The starting design was a 64-residue minibinder whose two helices lay against a TPR repeat-containing protein from Pseudomonadota.

Target sequence: MNDRNGMRIASAKALVIQAMTRPGVYDESLREARALLEAALADDPRDVAILTCLGAVLCDLHLRADARACLTRAIELGSTDRNTFFNLFVAMLDHSTMEEARAVLARGTALDADPATWEAYFDPHAM

Starting binder: MSKKEKIEEQLEKEWKKVLKKLKEYREAVKRFKENPNDRELLEEAKKKYRELIEAAVDWLKVDQ

Predicted starting complex, target first:
Amino acid sequence: MNDRNGMRIASAKALVIQAMTRPGVYDESLREARALLEAALADDPRDVAILTCLGAVLCDLHLRADARACLTRAIELGSTDRNTFFNLFVAMLDHSTMEEARAVLARGTALDADPATWEAYFDPHAM
Amino acid sequence: MSKKEKIEEQLEKEWKKVLKKLKEYREAVKRFKENPNDRELLEEAKKKYRELIEAAVDWLKVDQ
Repeated sequence: MNDRNGMRIASAKALVIQAMTRPGVYDESLREARALLEAALADDPRDVAILTCLGAVLCDLHLRADARACLTRAIELGSTDRNTFFNLFVAMLDHSTMEEARAVLARGTALDADPATWEAYFDPHAM
Repeated sequence: MSKKEKIEEQLEKEWKKVLKKLKEYREAVKRFKENPNDRELLEEAKKKYRELIEAAVDWLKVDQ
């Protein structure tokens, strides 16, 4: 991970934490985090960590189709990050077969989480 | 009923619980977004997310 993208991921994470901890700034903070991660992705379109984090922010914004596309792309690019799979699992539950969702969850439970990324959906580990 | 059919029936039963927990989680998030200064609603949404993940893990274990 290059230093510029790592800094943008860390800044987006701080905005996600702000969204979960400060009243009244939820949507604003997540939209700003999305903008940072989209800029990072434009500079490095194959970066799995950026895709995982962007997918998490999109999940929290309830843009589930965009989140699924983003997280599926991260998996296609070879993600070994549990957070990629857990974020996709929740985003896909009502848009997949049972078998598809089960396969994604099972892969995720076999992996470790990348400390630079986080789980969507008010996950305590992101805070 | 065969062992395979019992497992498949249990898988479907646990899957329905996961979908129910998803609905509950999404409702909790909606309440929080309608009242974003209410910390109890945020904590309820976090609790519902945890319950969803627990149900998903239980479902995954059915044929383990």

At one end of the interface, binder W15, W59 and L60 covered a largely hydrophobic patch around target L93, M98 and L105. At the other, binder F32 and K33 met target Y26, while in between binder R26 sat near the like-charged target R64. All structures and binding effects described here were predicted by computation rather than measured. Each step changed the best binder so far, called the parent.

## Step 1: Positions 19 and 63

With L19→I and D63→R, the design ranked far worse. Binder L19 had only grazed target L93, whereas D63 had formed a salt bridge with target R102. Reversing that charge may have caused repulsion, but the variant could not be placed reliably, so its contacts were unknown.

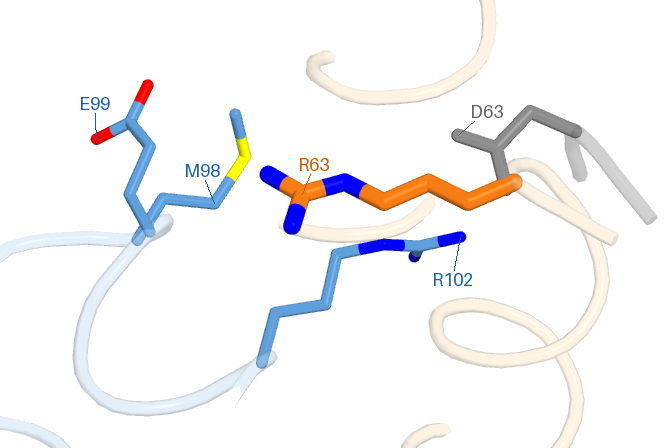
D63→R near target M98, E99 and R102, with the variant overlaid on the parent's pose (old side chain gray, new orange, target blue). Here and below, any dashes link polar atoms that lie close in one sampled model; the text counts only contacts that most of the models share.

## Step 2: Positions 22 and 59

L22→D and W59→L together improved the modelled interface greatly. On the first helix, D22 kept leucine's contact with target L93 and added a salt bridge to target R64. On the second, the smaller L59 held on to target M98 and R102 but gave up F89, A101 and L105. The pose also shifted, so the gain could have come from charge pairing, a different fit, or both. This variant became the parent.

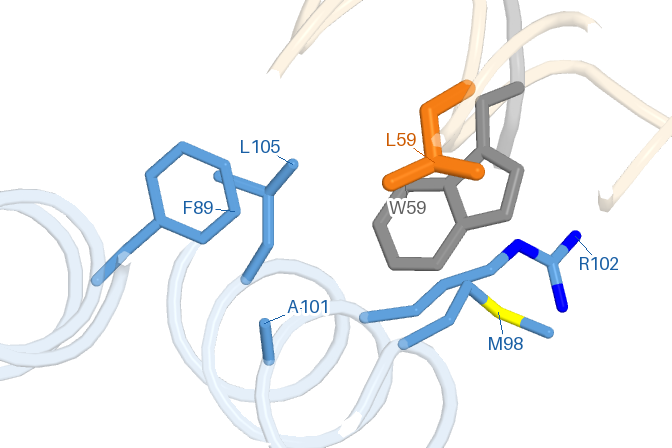
W59→L beside target F89, M98, A101, R102 and L105.

## Step 3: Positions 46 and 59

Computed binding went down sharply with K46→R and L59→K. In the parent, K46 on the second helix made a hydrogen bond to the backbone of target M20 and a salt bridge to D123; arginine scarcely reached the target. Binder K59 made no lasting contact, plausibly because a positive charge suited neither nonpolar M98 nor positive R102 on the target.

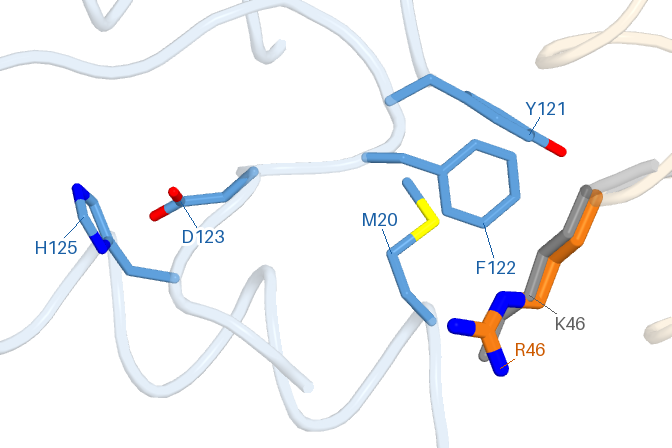
K46→R with target M20, Y121, F122 and D123.

## Step 4: Position 46

K46→W was predicted to be harmless but no help. Tryptophan traded lysine's polar bonds for packing along target M20, Y121, D123, P124 and H125, and the broader surface may have offset the loss. The parent kept K46.

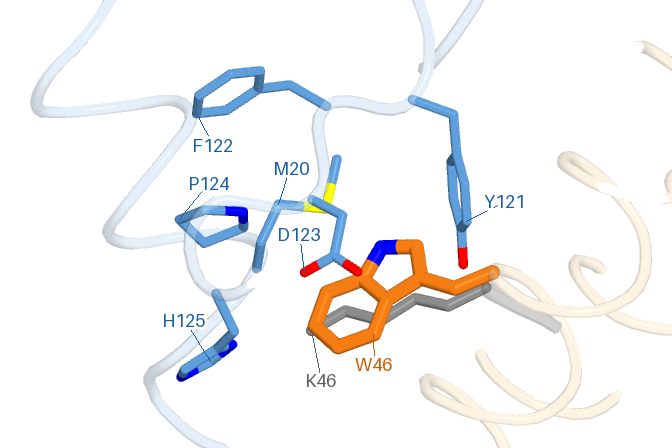
K46→W among target M20, Y121, D123, P124 and H125.

## Step 5: Positions 22 and 46

The pair D22→N and K46→M was predicted to impair binding. Neutral N22 hydrogen-bonded to target R64 and D94, while M46 merely rested against target D123. Both positions lost their salt bridges, so this step alone could not show which mattered.

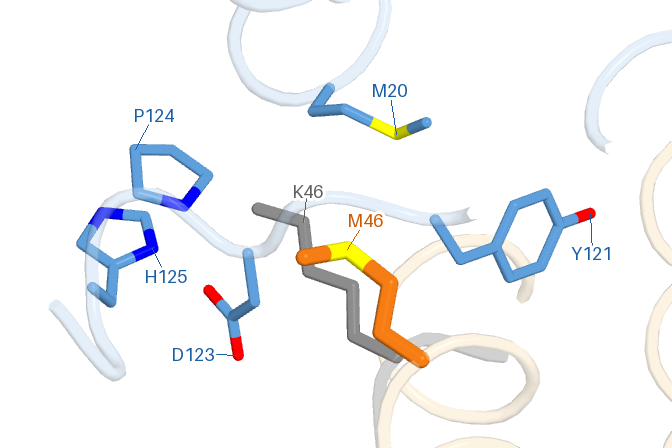
K46→M near target M20, Y121 and D123.

## Step 6: Position 62

The modelled interface deteriorated with V62→W. In the binder's terminal loop, V62 had made a backbone hydrogen bond to target R102, whereas tryptophan found no stable contact. Binder D63 gained a salt bridge to that arginine, suggesting that the bulky side chain had rearranged the tail.

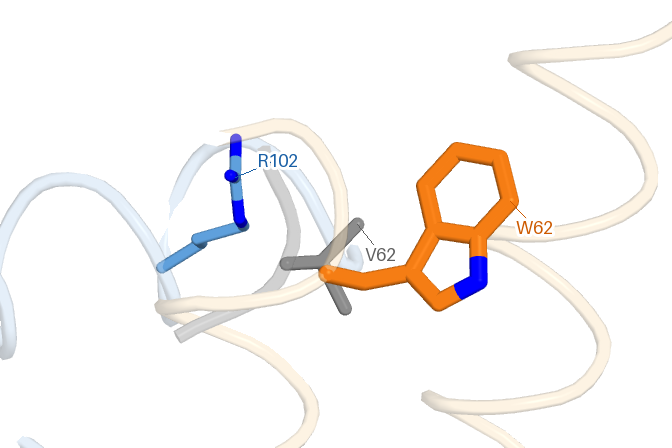
V62→W beside target R102.

## Step 7: Positions 42 and 46

L42→F with K46→R left computed binding about level. Binder F42 reached beyond target M20 to T21, P23 and Y26. Binder R46 kept the salt bridge to target D123 but lost the bond to the M20 backbone. Extra contact did not translate into a gain, and neither change was kept.

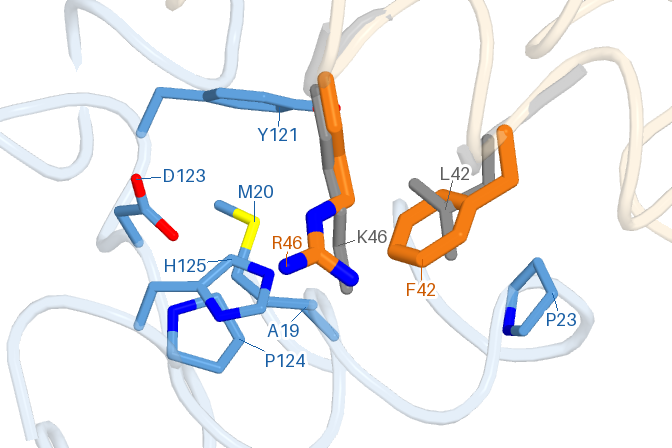
L42→F and K46→R with target M20, P23, Y121 and D123.

## Step 8: Positions 26 and 33

Computed binding went up with R26→V and K33→R, both on the first helix. Valine preserved the contact with target H62 while removing a positive charge near target R64. Binder R33 retained the salt bridge to target D27, lay against Y26 and hydrogen-bonded to the L61 backbone. Reduced repulsion and arginine's broad, donor-rich tip were both plausible contributors. The pair was carried forward.

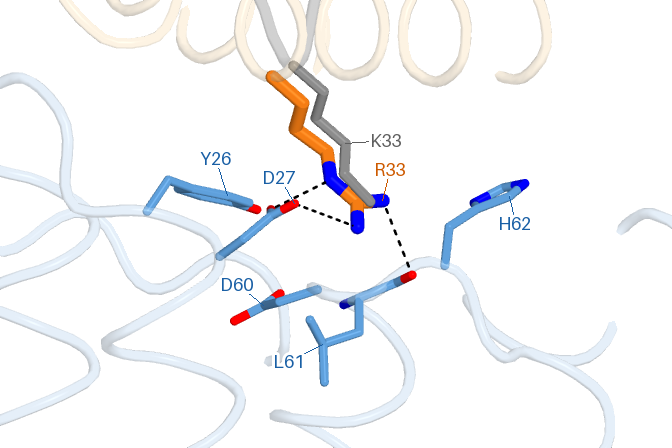
K33→R among target Y26, D27, L61 and H62.

## Step 9: Positions 15 and 32

The variant carrying W15→Y and F32→Y ranked worse. Binder Y15 gained hydrogen bonds to target S96 but lost tryptophan's contact with L93, while Y32 met target Y26 as phenylalanine had. Reduced hydrophobic coverage at position 15 was a possible cause, though the changes were not separated.

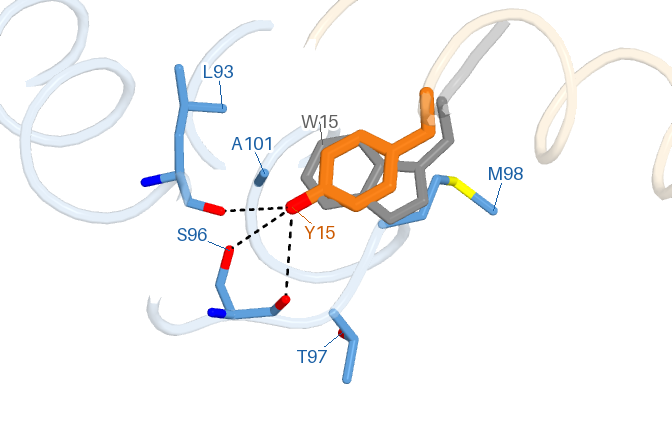
W15→Y with target L93, S96, T97, M98 and A101.

## Step 10: Position 11

L11→N, early in the first helix, was predicted to be harmful. Leucine had leaned on target M98 and R102; asparagine still touched the former and hydrogen-bonded to the latter. Elsewhere, binder R50 lost its salt bridge to target D123. The new hydrogen bond probably did not repay the cost of placing an amide against a nonpolar surface.

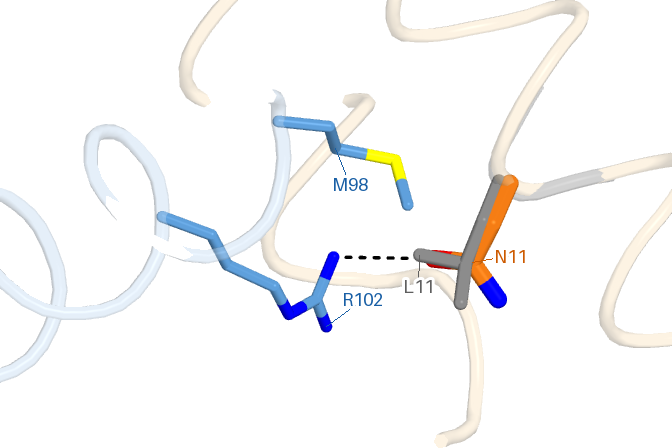
L11→N beside target M98 and R102.

## Step 11: Position 39

After R39→Y, the design ranked about the same. Tyrosine, near the start of the second helix, maintained contact with target P23 but dropped the hydrogen bond to the T21 backbone. That bond apparently contributed little, and the parent stayed as it was.

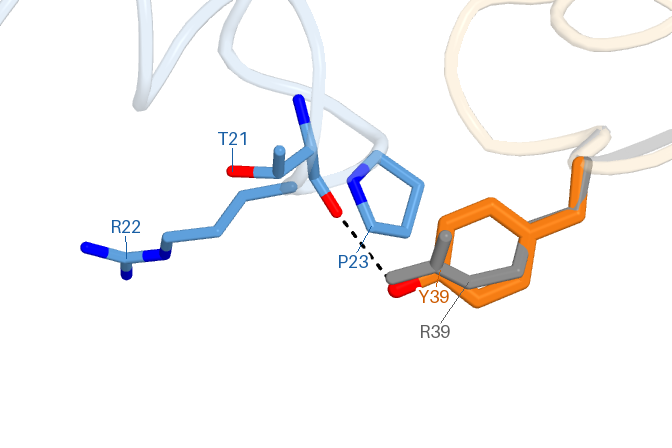
R39→Y near target T21, R22 and P23.

## Step 12: Positions 15 and 33

W15→I and R33→N were predicted to impair binding severely. Binder W15 had spanned target L93, T97, M98 and A101, while R33 had engaged target Y26, D27 and L61. Shorter side chains may have loosened both ends at once, but no trustworthy pose emerged to confirm this.

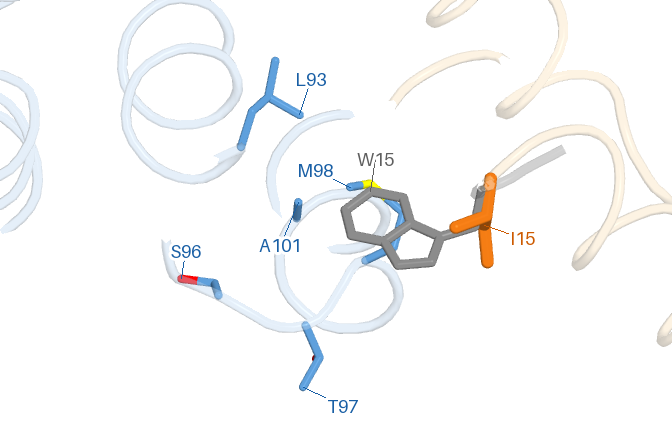
W15→I with target L93, T97, M98 and A101.

## Step 13: Positions 56 and 60

With A56→F and L60→I, late in the second helix, the modelled interface deteriorated greatly. Alanine had touched only target F89; phenylalanine also reached F86, V90 and L93. Isoleucine kept target L105 but lost A106, T109 and the backbone hydrogen bond to R102. Added bulk or altered branching may have disturbed how the helix sat.

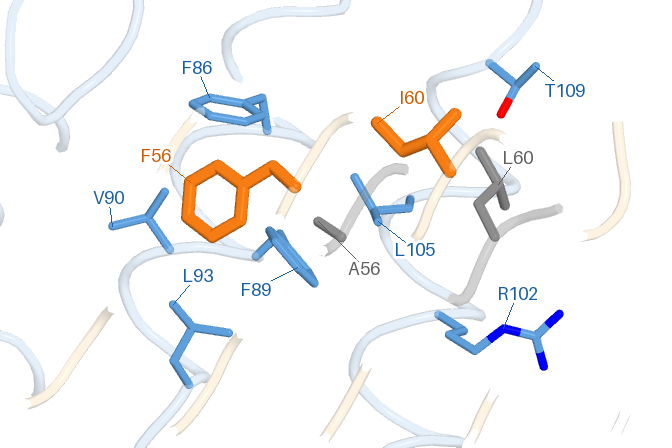
A56→F and L60→I against target F86, F89, V90, L93, R102, L105 and T109.

## Step 14: Position 49

Y49→F, midway along the second helix, was predicted to be helpful. Removing the hydroxyl cost a hydrogen bond to the backbone of target A120, but the ring now met target F86 and V90 as well as Y121. Binder I53 also regained contact with target F86. A wholly nonpolar ring seemed to suit this site better, and F49 entered the parent.

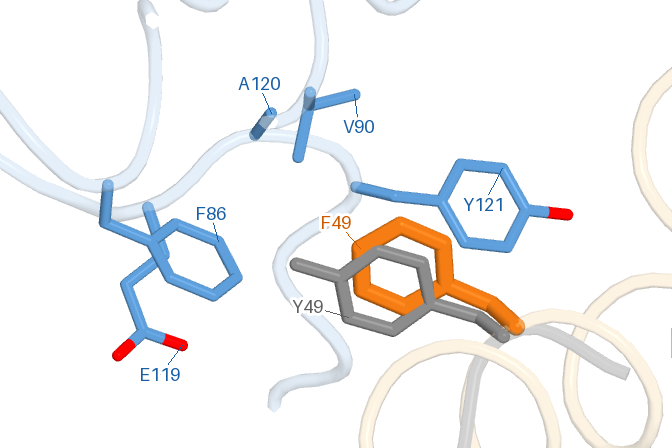
Y49→F among target F86, V90, A120 and Y121.

## Step 15: Position 46

K46→M on its own left computed binding essentially unchanged. Methionine exchanged the polar bonds to target M20 and D123 for packing against Y121, and was not kept. This tolerance pointed to D22→N as the likelier cause of the decline in step 5, although the parents differed.

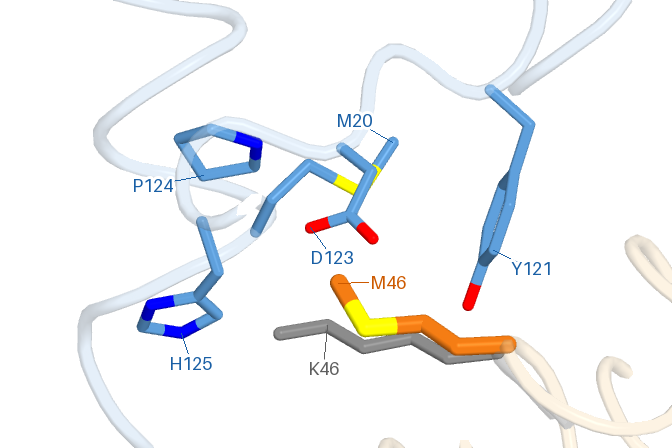
K46→M beside target M20, Y121 and D123.

## Step 16: Positions 15 and 33

W15→I combined with R33→K ranked far worse. Binder I15 reached only target M98, which binder L11 and L59 no longer touched. Binder K33 kept target Y26 and D27 but lost L61. Both variants containing I15 fared badly, consistent with a need for tryptophan's broad ring, though both also replaced R33.

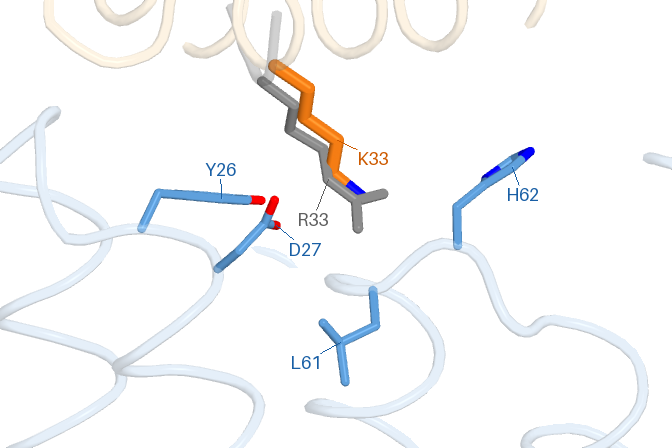
R33→K with target Y26, D27, L61 and H62.

## What the predictions favored

The best design came from step 14 and ranked far better than the start. It carried L22→D, R26→V, K33→R, Y49→F and W59→L.

Final binder: MSKKEKIEEQLEKEWKKVLKKDKEYVEAVKRFRENPNDRELLEEAKKKFRELIEAAVDLLKVDQ

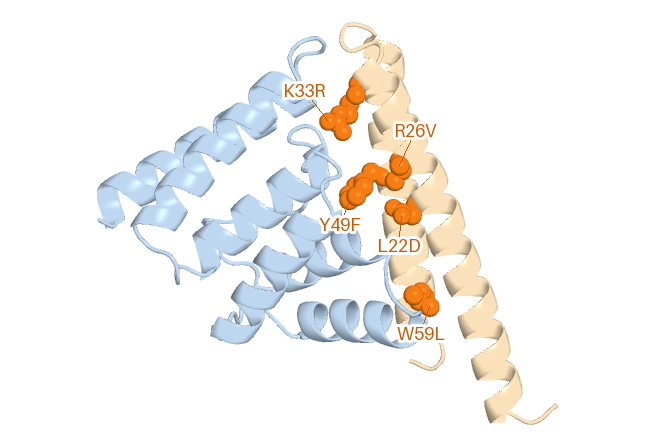
The whole final complex, with the target pale blue, the binder pale orange and side chains that differ from the start as orange spheres.

The predictions favored nonpolar coverage of the target surface formed by F86, V90, L93, M98 and L105. The binder supplied it with the large ring of W15, the hydroxyl-free ring of F49 and leucines at 11, 59 and 60. The preferred designs also complemented the target's charges, with acidic D22 and neutral V26 near target R64, and R33 at target D27 and L61, although these arrived in paired changes. Binder positions 39, 42 and 46 appeared more permissive.

The predictions argued against a polar asparagine at binder position 11 and a bulky tryptophan at 62. With less certainty, because the changes came in pairs, they also disfavored shrinking W15, neutralizing D22, enlarging A56 alongside L60→I, and placing positive charge at 59 or 63, near target R102.